The target is a bacterial acyl-CoA thioesterase.

Target sequence: MASNALSVKVRWSEADPAGIVFYPRFFEWFDLGTEALFESLGLPWPEMFPAERIVGVPIVKSGARFASPVRYGDEVRIQTTVSEVRQKTFRVEHEVSVAGRPCATGFEVRAWVAQPERAGGALAAKPIPAAVVARLRGESRL

Starting binder: GEPVLTVDDDDLKVIVRMKEDEKKGELKVDIKYKDGDGNKLDVDITVSNEYDAEDDDNIYHAVWDKDKGKVSVWVRDKKTGENYWFLFYLPN

Here is the predicted structure of the unmutated complex.
Amino acid sequence: MASNALSVKVRWSEADPAGIVFYPRFFEWFDLGTEALFESLGLPWPEMFPAERIVGVPIVKSGARFASPVRYGDEVRIQTTVSEVRQKTFRVEHEVSVAGRPCATGFEVRAWVAQPERAGGALAAKPIPAAVVARLRGESRL
Amino acid sequence: GEPVLTVDDDDLKVIVRMKEDEKKGELKVDIKYKDGDGNKLDVDITVSNEYDAEDDDNIYHAVWDKDKGKVSVWVRDKKTGENYWFLFYLPN
Repeated sequence: MASNALSVKVRWSEADPAGIVFYPRFFEWFDLGTEALFESLGLPWPEMFPAERIVGVPIVKSGARFASPVRYGDEVRIQTTVSEVRQKTFRVEHEVSVAGRPCATGFEVRAWVAQPERAGGALAAKPIPAAVVARLRGESRL
Repeated sequence: GEPVLTVDDDDLKVIVRMKEDEKKGELKVDIKYKDGDGNKLDVDITVSNEYDAEDDDNIYHAVWDKDKGKVSVWVRDKKTGENYWFLFYLPN
């Protein structure tokens, strides 16, 4: 299964004491981590989406567990690993750490969503192409 | 209204419906989710920019960024501590 690591710096404006504020930060980091994983597989999204005739790979479920705080000035490492590839969806796991200290884990389930038949039409998931499946499973280049 | 997104992948089923009320500047969001691990959610909320709510079972947070066509919905199950996040980019 494919895996990649991304590093980002935390800004103070990203921390909020209100208790639910952290979820936007981590989920934004998860989103960045998944995009970086695809790029590391030779599947940069701006090129892949039109080439594969999809609107994208939207998140249809995500979750997180928080073990240790992340503070202003930290360099956060996000390790993203594919954990499951289904017919039309895939799952990635995220591990968030600061200098080796585990801070959070998360996951994303994403759908492979076809371009609509006509503009403004309803969107539906379609099967992931076999070549993309192979890359996500680590069975192909890179 | 009609679903804006459907996902049907074996035991994973997601149906998303959204309807904008331009006069009120509100977006009604209905998400039905179930999977093969027994997880089910039925989210029915109305968001103008930011939405926060709590009931006996869950804590909710949602953001609608109309300019970017982005809708995010976060749910925390108070009994299990599970956090659920849905993120959609809508065509405009």

All structures and binding outcomes here are predictions from a modeled interface, computed rather than measured.

The first variant, with tyrosine in place of the binder's Leu12 and alanine in place of Val14, was predicted to engage the target far less strongly than the starting design. Leu12 had rested against target Thr89, and Val14 against target Val60. The variant could not be placed reliably, so its contacts offered no explanation, and it was dropped.

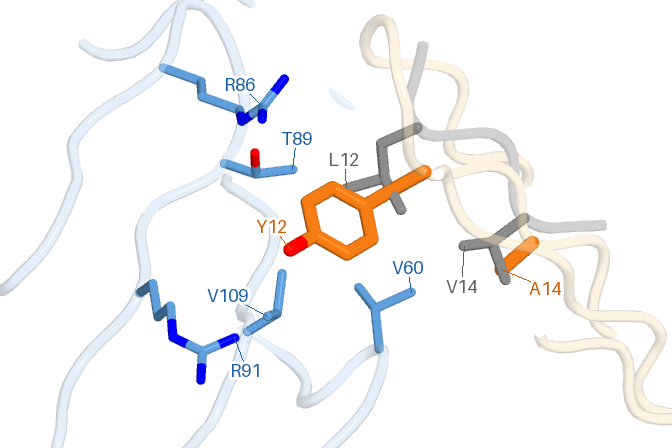
Tyrosine in place of Leu12 and alanine in place of Val14, with old side chains gray, new ones orange and target residues, including Val60 and Thr89, blue. In every panel, a dashed line is a polar contact in that particular model; only those that persist from model to model count as bonds in the text.

With serine in place of Asp9 and arginine in place of Leu12, the binder's predicted verdict was much worse. Asp9 had hydrogen-bonded to the target's Arg86 to Thr89 segment. Removing an acid and adding a base near this positively charged stretch may have been unfavorable, but no dependable pose emerged. The starting design stayed.

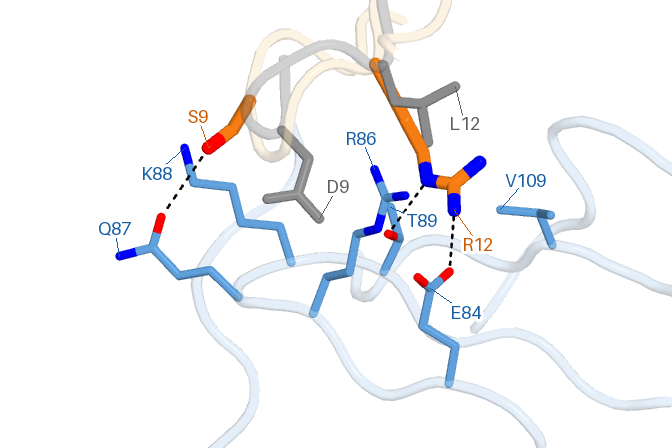
Serine in place of Asp9 and arginine in place of Leu12, near target Arg86, Lys88 and Thr89.

Modeling glutamine in place of the binder's Tyr84 and phenylalanine in place of Trp85 suggested better binding. Tyr84 had simply leaned on target Lys61; glutamine kept that contact and hydrogen-bonded to both the backbone and side chain of target Ser62. Phe85 preserved the packing against target Phe27 and Ile59, and its backbone also bonded to Ser62. These new bonds plausibly explained the gain, and both changes were carried forward.

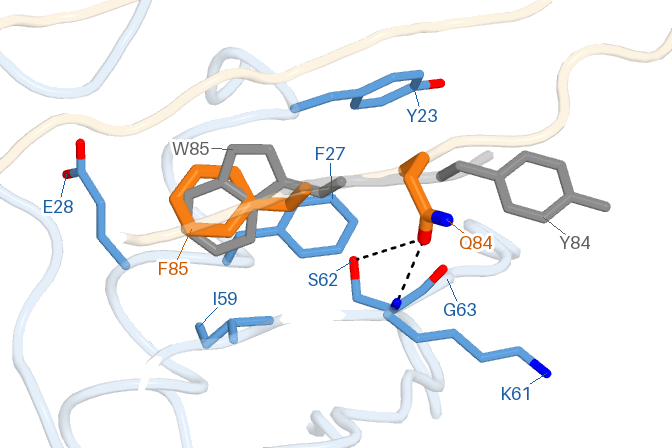
Glutamine in place of Tyr84 and phenylalanine in place of Trp85, with target Phe27, Ile59, Lys61 and Ser62.

A variant with isoleucine in place of Thr6, phenylalanine in place of Gln84 and tryptophan in place of Phe85 was predicted to bind less strongly than the best design so far. Ile6 maintained backbone pairing with target Leu123. Phe84 touched target Lys61 but could not reproduce glutamine's hydrogen bonds to target Ser62, a likely cost. None of the changes was kept.

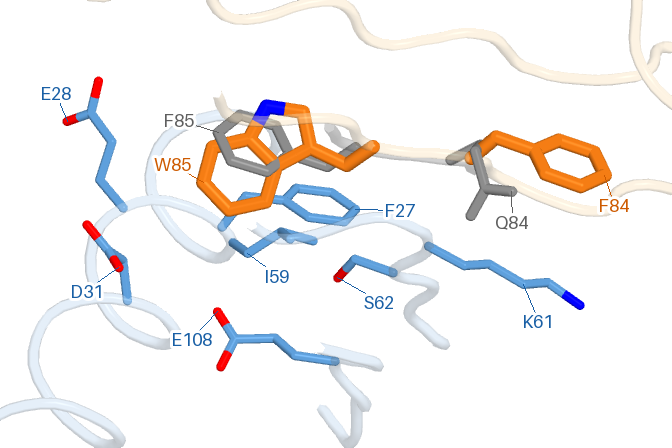
Phenylalanine in place of Gln84 and tryptophan in place of Phe85, with target Phe27, Lys61 and Ser62.

For glycine in place of Asp35 and methionine in place of Phe88 in the binder, the computed verdict was weaker binding. Glycine gave up the salt bridge to target Lys61, and Met88's new packing against target Pro58 apparently did not compensate. Some bonds to target Ser62 also disappeared, and the variant was set aside.

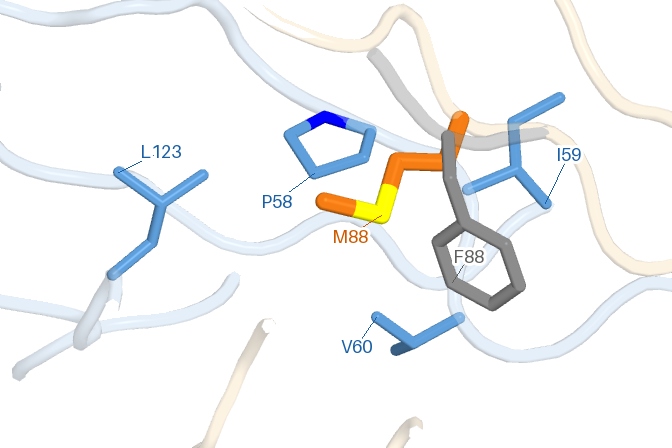
Methionine in place of Phe88, near target Pro58, Ile59 and Val60.

Evaluating serine in place of the binder's Asp37, isoleucine in place of Leu87 and serine in place of Pro91 predicted poorer binding. Ile87 retained the backbone bond and packing with target Ile59, and position 91 had no stable contact either way. The clearest loss in this discarded variant was Asp37's salt bridge to target Lys61.

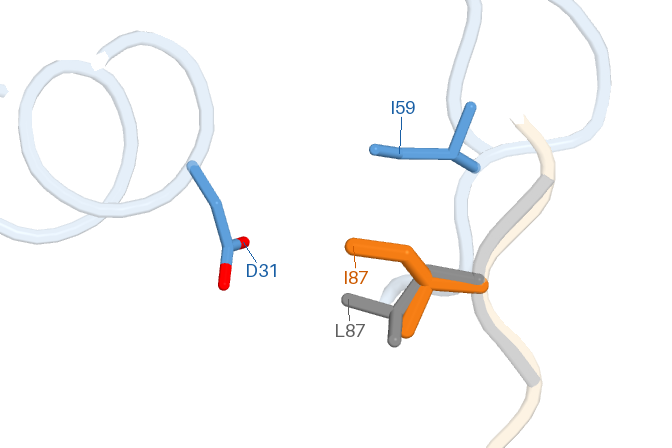
Isoleucine in place of Leu87, beside target Asp31 and Ile59.

The variant with glutamine in place of Asp11 and glutamate in place of Tyr33 was expected to hold the target far less strongly than the best design so far. Gln11 traded a salt bridge with target Arg86 for a hydrogen bond. Glu33 formed a salt bridge with target Lys61, but the binder's Asp35 lost its own, suggesting that the acids competed for one partner. Neither change was retained.

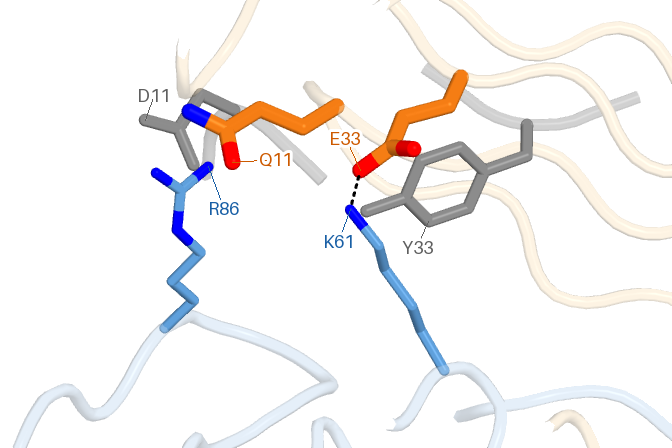
Glutamine in place of Asp11 and glutamate in place of Tyr33, near target Arg86 and Lys61, with the old binder overlaid on the new pose.

With arginine in place of Asp8 and alanine in place of Val14, the binder's predicted affinity worsened. Arg8 made a backbone hydrogen bond to target Lys88, and Ala14 lay against target Val60. The cost may have been indirect, since the binder's Leu12 and Asp35 both lost their hold on target Lys61. The variant was dropped.

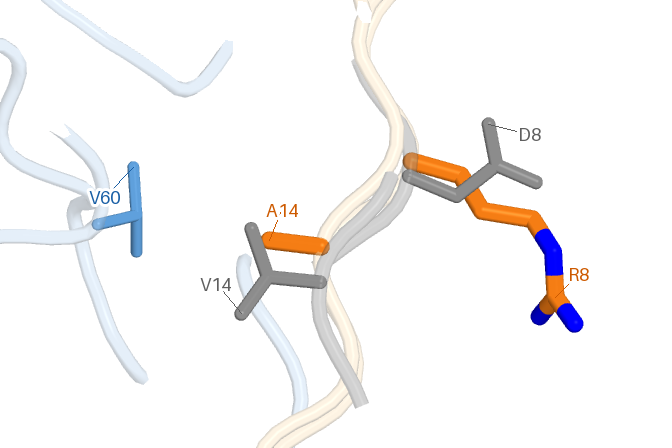
Arginine in place of Asp8 and alanine in place of Val14, with target Val60.

Modeling asparagine in place of the binder's Thr6, tryptophan in place of Tyr33 and threonine in place of Gln84 suggested much poorer binding, and none was kept. Asn6 preserved backbone pairing, and Trp33 added a hydrogen bond to the backbone of target Val60. Thr84, however, only grazed target Ser62. Although polar, threonine was probably too short to stand in for glutamine.

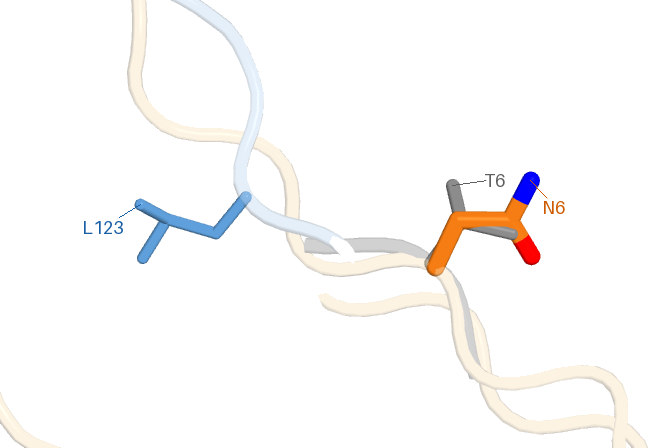
Asparagine in place of Thr6, beside target Leu123.

A variant with threonine in place of Val7 and valine in place of Leu87 was predicted to engage the target far more weakly than the best design so far. The original side chains had met target Ala111 and Ile59, respectively. Making one polar and shortening the other may have weakened hydrophobic packing, though the variant gave no trustworthy pose and was discarded.

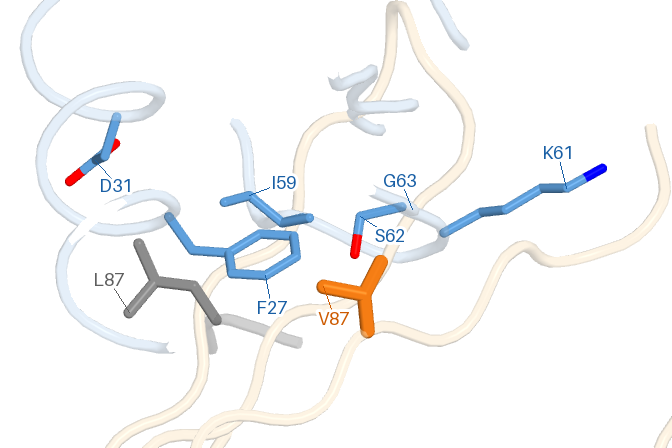
Valine in place of Leu87, overlaid on the earlier design's pose, near target Phe27, Asp31 and Ile59.

For tyrosine in place of Pro3 and phenylalanine in place of Tyr33 in the binder, the computed verdict was greatly improved binding. Tyr3 made no lasting contact, and Phe33 lay against target Lys61 as tyrosine had, so direct contacts explained little. Elsewhere, the binder's Leu5, Val7 and Tyr89 gained packing against target Ala124, Val60 and Phe49, respectively. Removing proline, a poor strand former, may have helped the first strand settle. Both changes were carried forward.

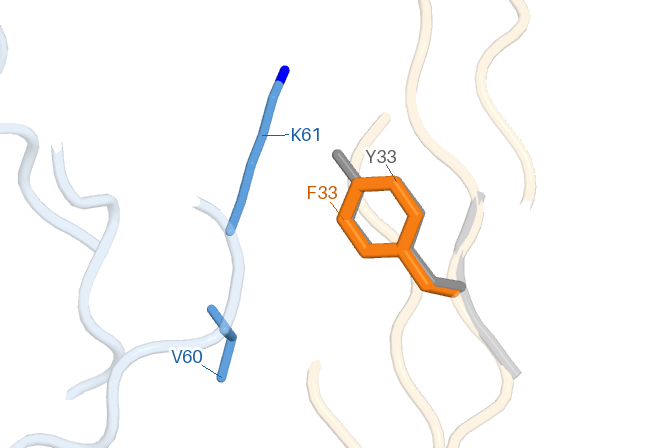
Phenylalanine in place of Tyr33, beside target Val60 and Lys61.

Evaluating glutamate in place of the binder's Asp9, arginine in place of Asp52 and tyrosine in place of His61 predicted better binding. Glu9 kept the hydrogen bond to target Thr89 and, presumably through its longer reach, bonded to the backbone of target Gln87, Lys88 and Thr89. Tyr61 covered target Phe22 and Pro24 as histidine had, while Arg52 sat near target Arg25, a potential repulsion. The binder's Glu2 and Tyr3 also gained bonds to target Gly121 and Gly120. All three changes were kept, their separate contributions unknown.

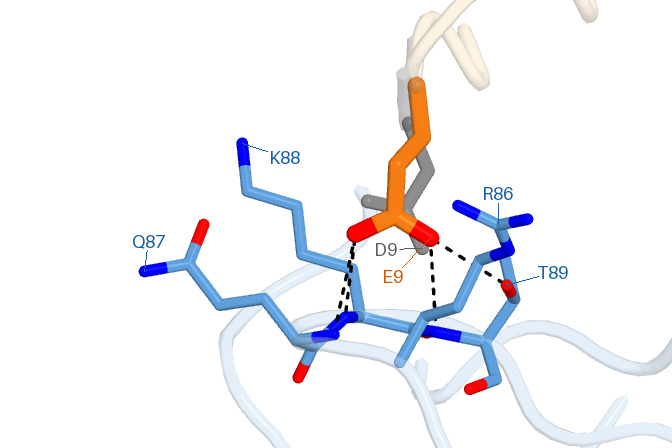
Glutamate in place of Asp9, with target Arg86, Gln87, Lys88 and Thr89.

The variant with phenylalanine in place of Gln84 and leucine in place of Phe85 was expected to bind less strongly than the best design so far. Leu85 reproduced its predecessor's contacts, which pointed to position 84 and its lost hydrogen bonds to target Ser62. Neither change was adopted.

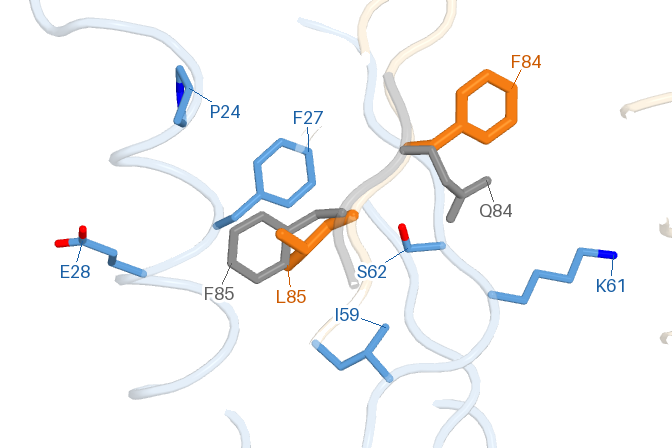
Phenylalanine in place of Gln84 and leucine in place of Phe85, with target Phe27, Ile59 and Ser62.

With leucine in place of Gln84 and phenylalanine in place of Tyr89, the binder's predicted affinity fell sharply. Leucine's side chain could not hydrogen-bond to target Ser62. Tyr89 had spread across target Phe49 and Val55 through Pro58, whereas phenylalanine met only Pro58, hinting that the hydroxyl helped seat the ring. The variant was set aside.

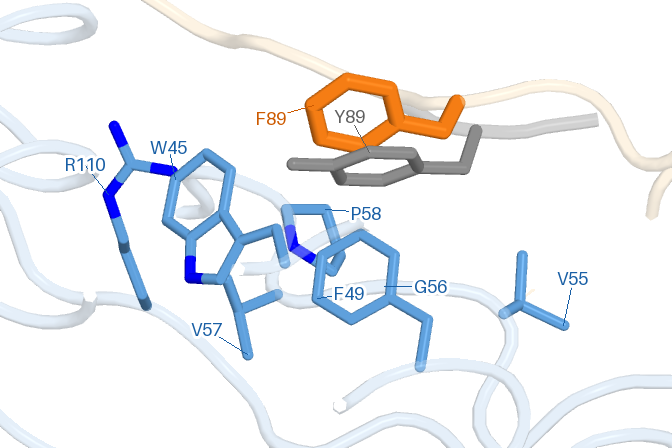
Phenylalanine in place of Tyr89, near target Phe49 and Val55 through Pro58.

Modeling asparagine in place of the binder's Asp35 and valine in place of Gln84 suggested poorer binding. Asparagine kept aspartate's shape but lacked the charge to pair with target Lys61, and the short, nonpolar valine scarcely reached target Ser62. Either loss could have mattered, and both changes were dropped.

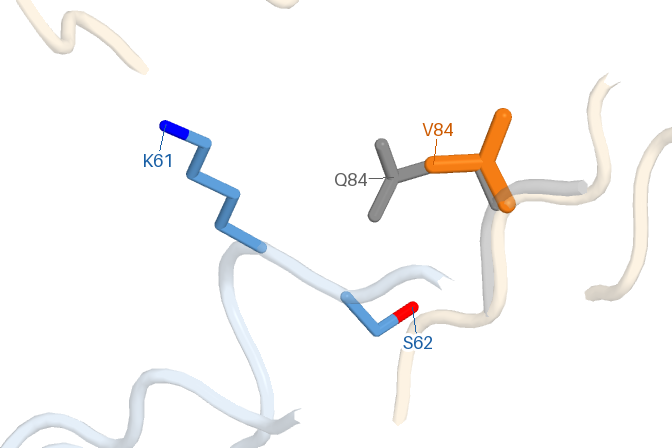
Valine in place of Gln84, beside target Lys61 and Ser62.

A variant with alanine in place of Trp74 and valine in place of Phe86 was predicted to engage the target far less strongly than the best design so far. Tryptophan's broad ring had covered target Tyr23, Pro24 and Phe27; alanine reached only Pro24. Val86 still touched target Val60, making the uncovered aromatic patch the likelier cause. The variant was not kept.

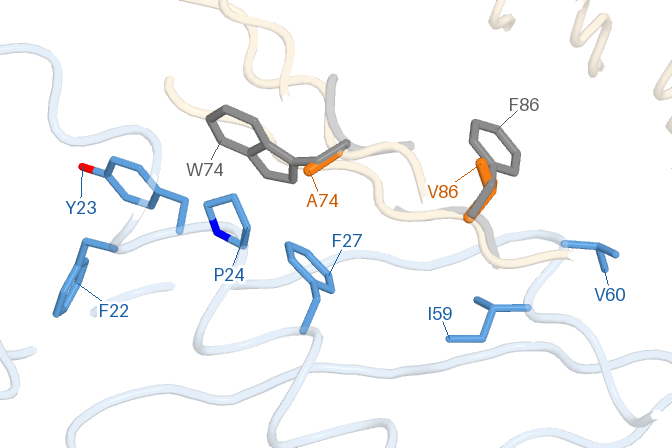
Alanine in place of Trp74 and valine in place of Phe86, with target Tyr23, Pro24, Phe27 and Val60.

For phenylalanine in place of Tyr3, leucine in place of Lys70 and glutamine in place of Phe88 in the binder, the computed verdict was much weaker binding. Phe3 lacked the hydroxyl that had bonded to the backbone of target Gly120, and Leu70 forfeited a salt bridge to target Asp31. Position 88 remained marginal. The pose also shifted, losing backbone pairing with target Gly121, and the changes were discarded.

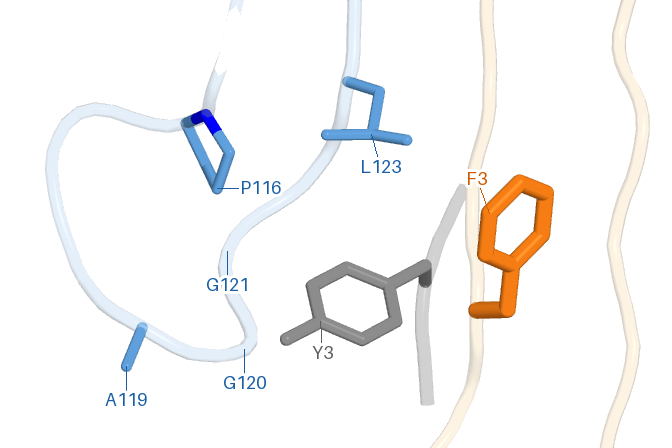
Phenylalanine in place of Tyr3, near target Gly120, Gly121 and Leu123.

The best design overall carried Tyr3, Glu9, Phe33, Arg52, Tyr61, Gln84 and Phe85. It was predicted to bind far better than the start, with a confidently modeled interface.

Final binder: GEYVLTVDEDDLKVIVRMKEDEKKGELKVDIKFKDGDGNKLDVDITVSNEYRAEDDDNIYYAVWDKDKGKVSVWVRDKKTGENQFFLFYLPN

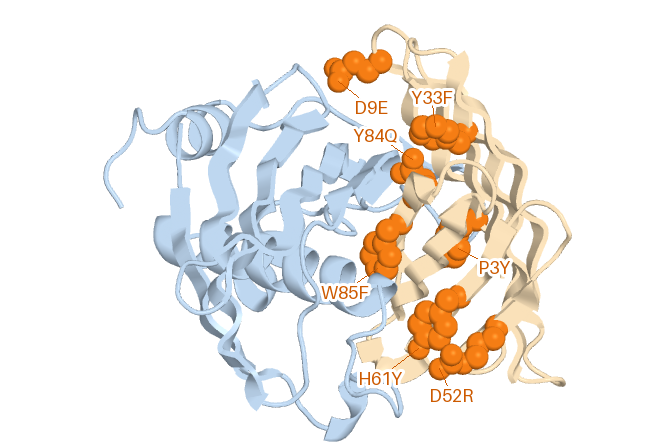
The final complex, with the target pale blue, the binder pale orange and side chains that differ from the start as orange spheres.

The predictions favored a binder whose first strand paired with the target's backbone at Gly121 and Leu123. Its packing came from hydrophobic side chains at binder positions 5, 7 and 85 to 87, tryptophan at 74, and tyrosines at 3 and 89. Its polar anchors were Gln84 against target Ser62, Glu9 and Asp10 at the target's Arg86 to Thr89 segment, Asp35 and Asp37 around target Lys61, and Lys70 opposite target Asp31. Phenylalanine suited binder position 33, alongside target Lys61.

Because changes always came in groups, each single preference remained an inference. Taken together, the predictions argued against a short or nonpolar residue at binder position 84, removing the acids facing target Lys61 or crowding in another, and shrinking the side chains that covered the target's hydrophobic patches.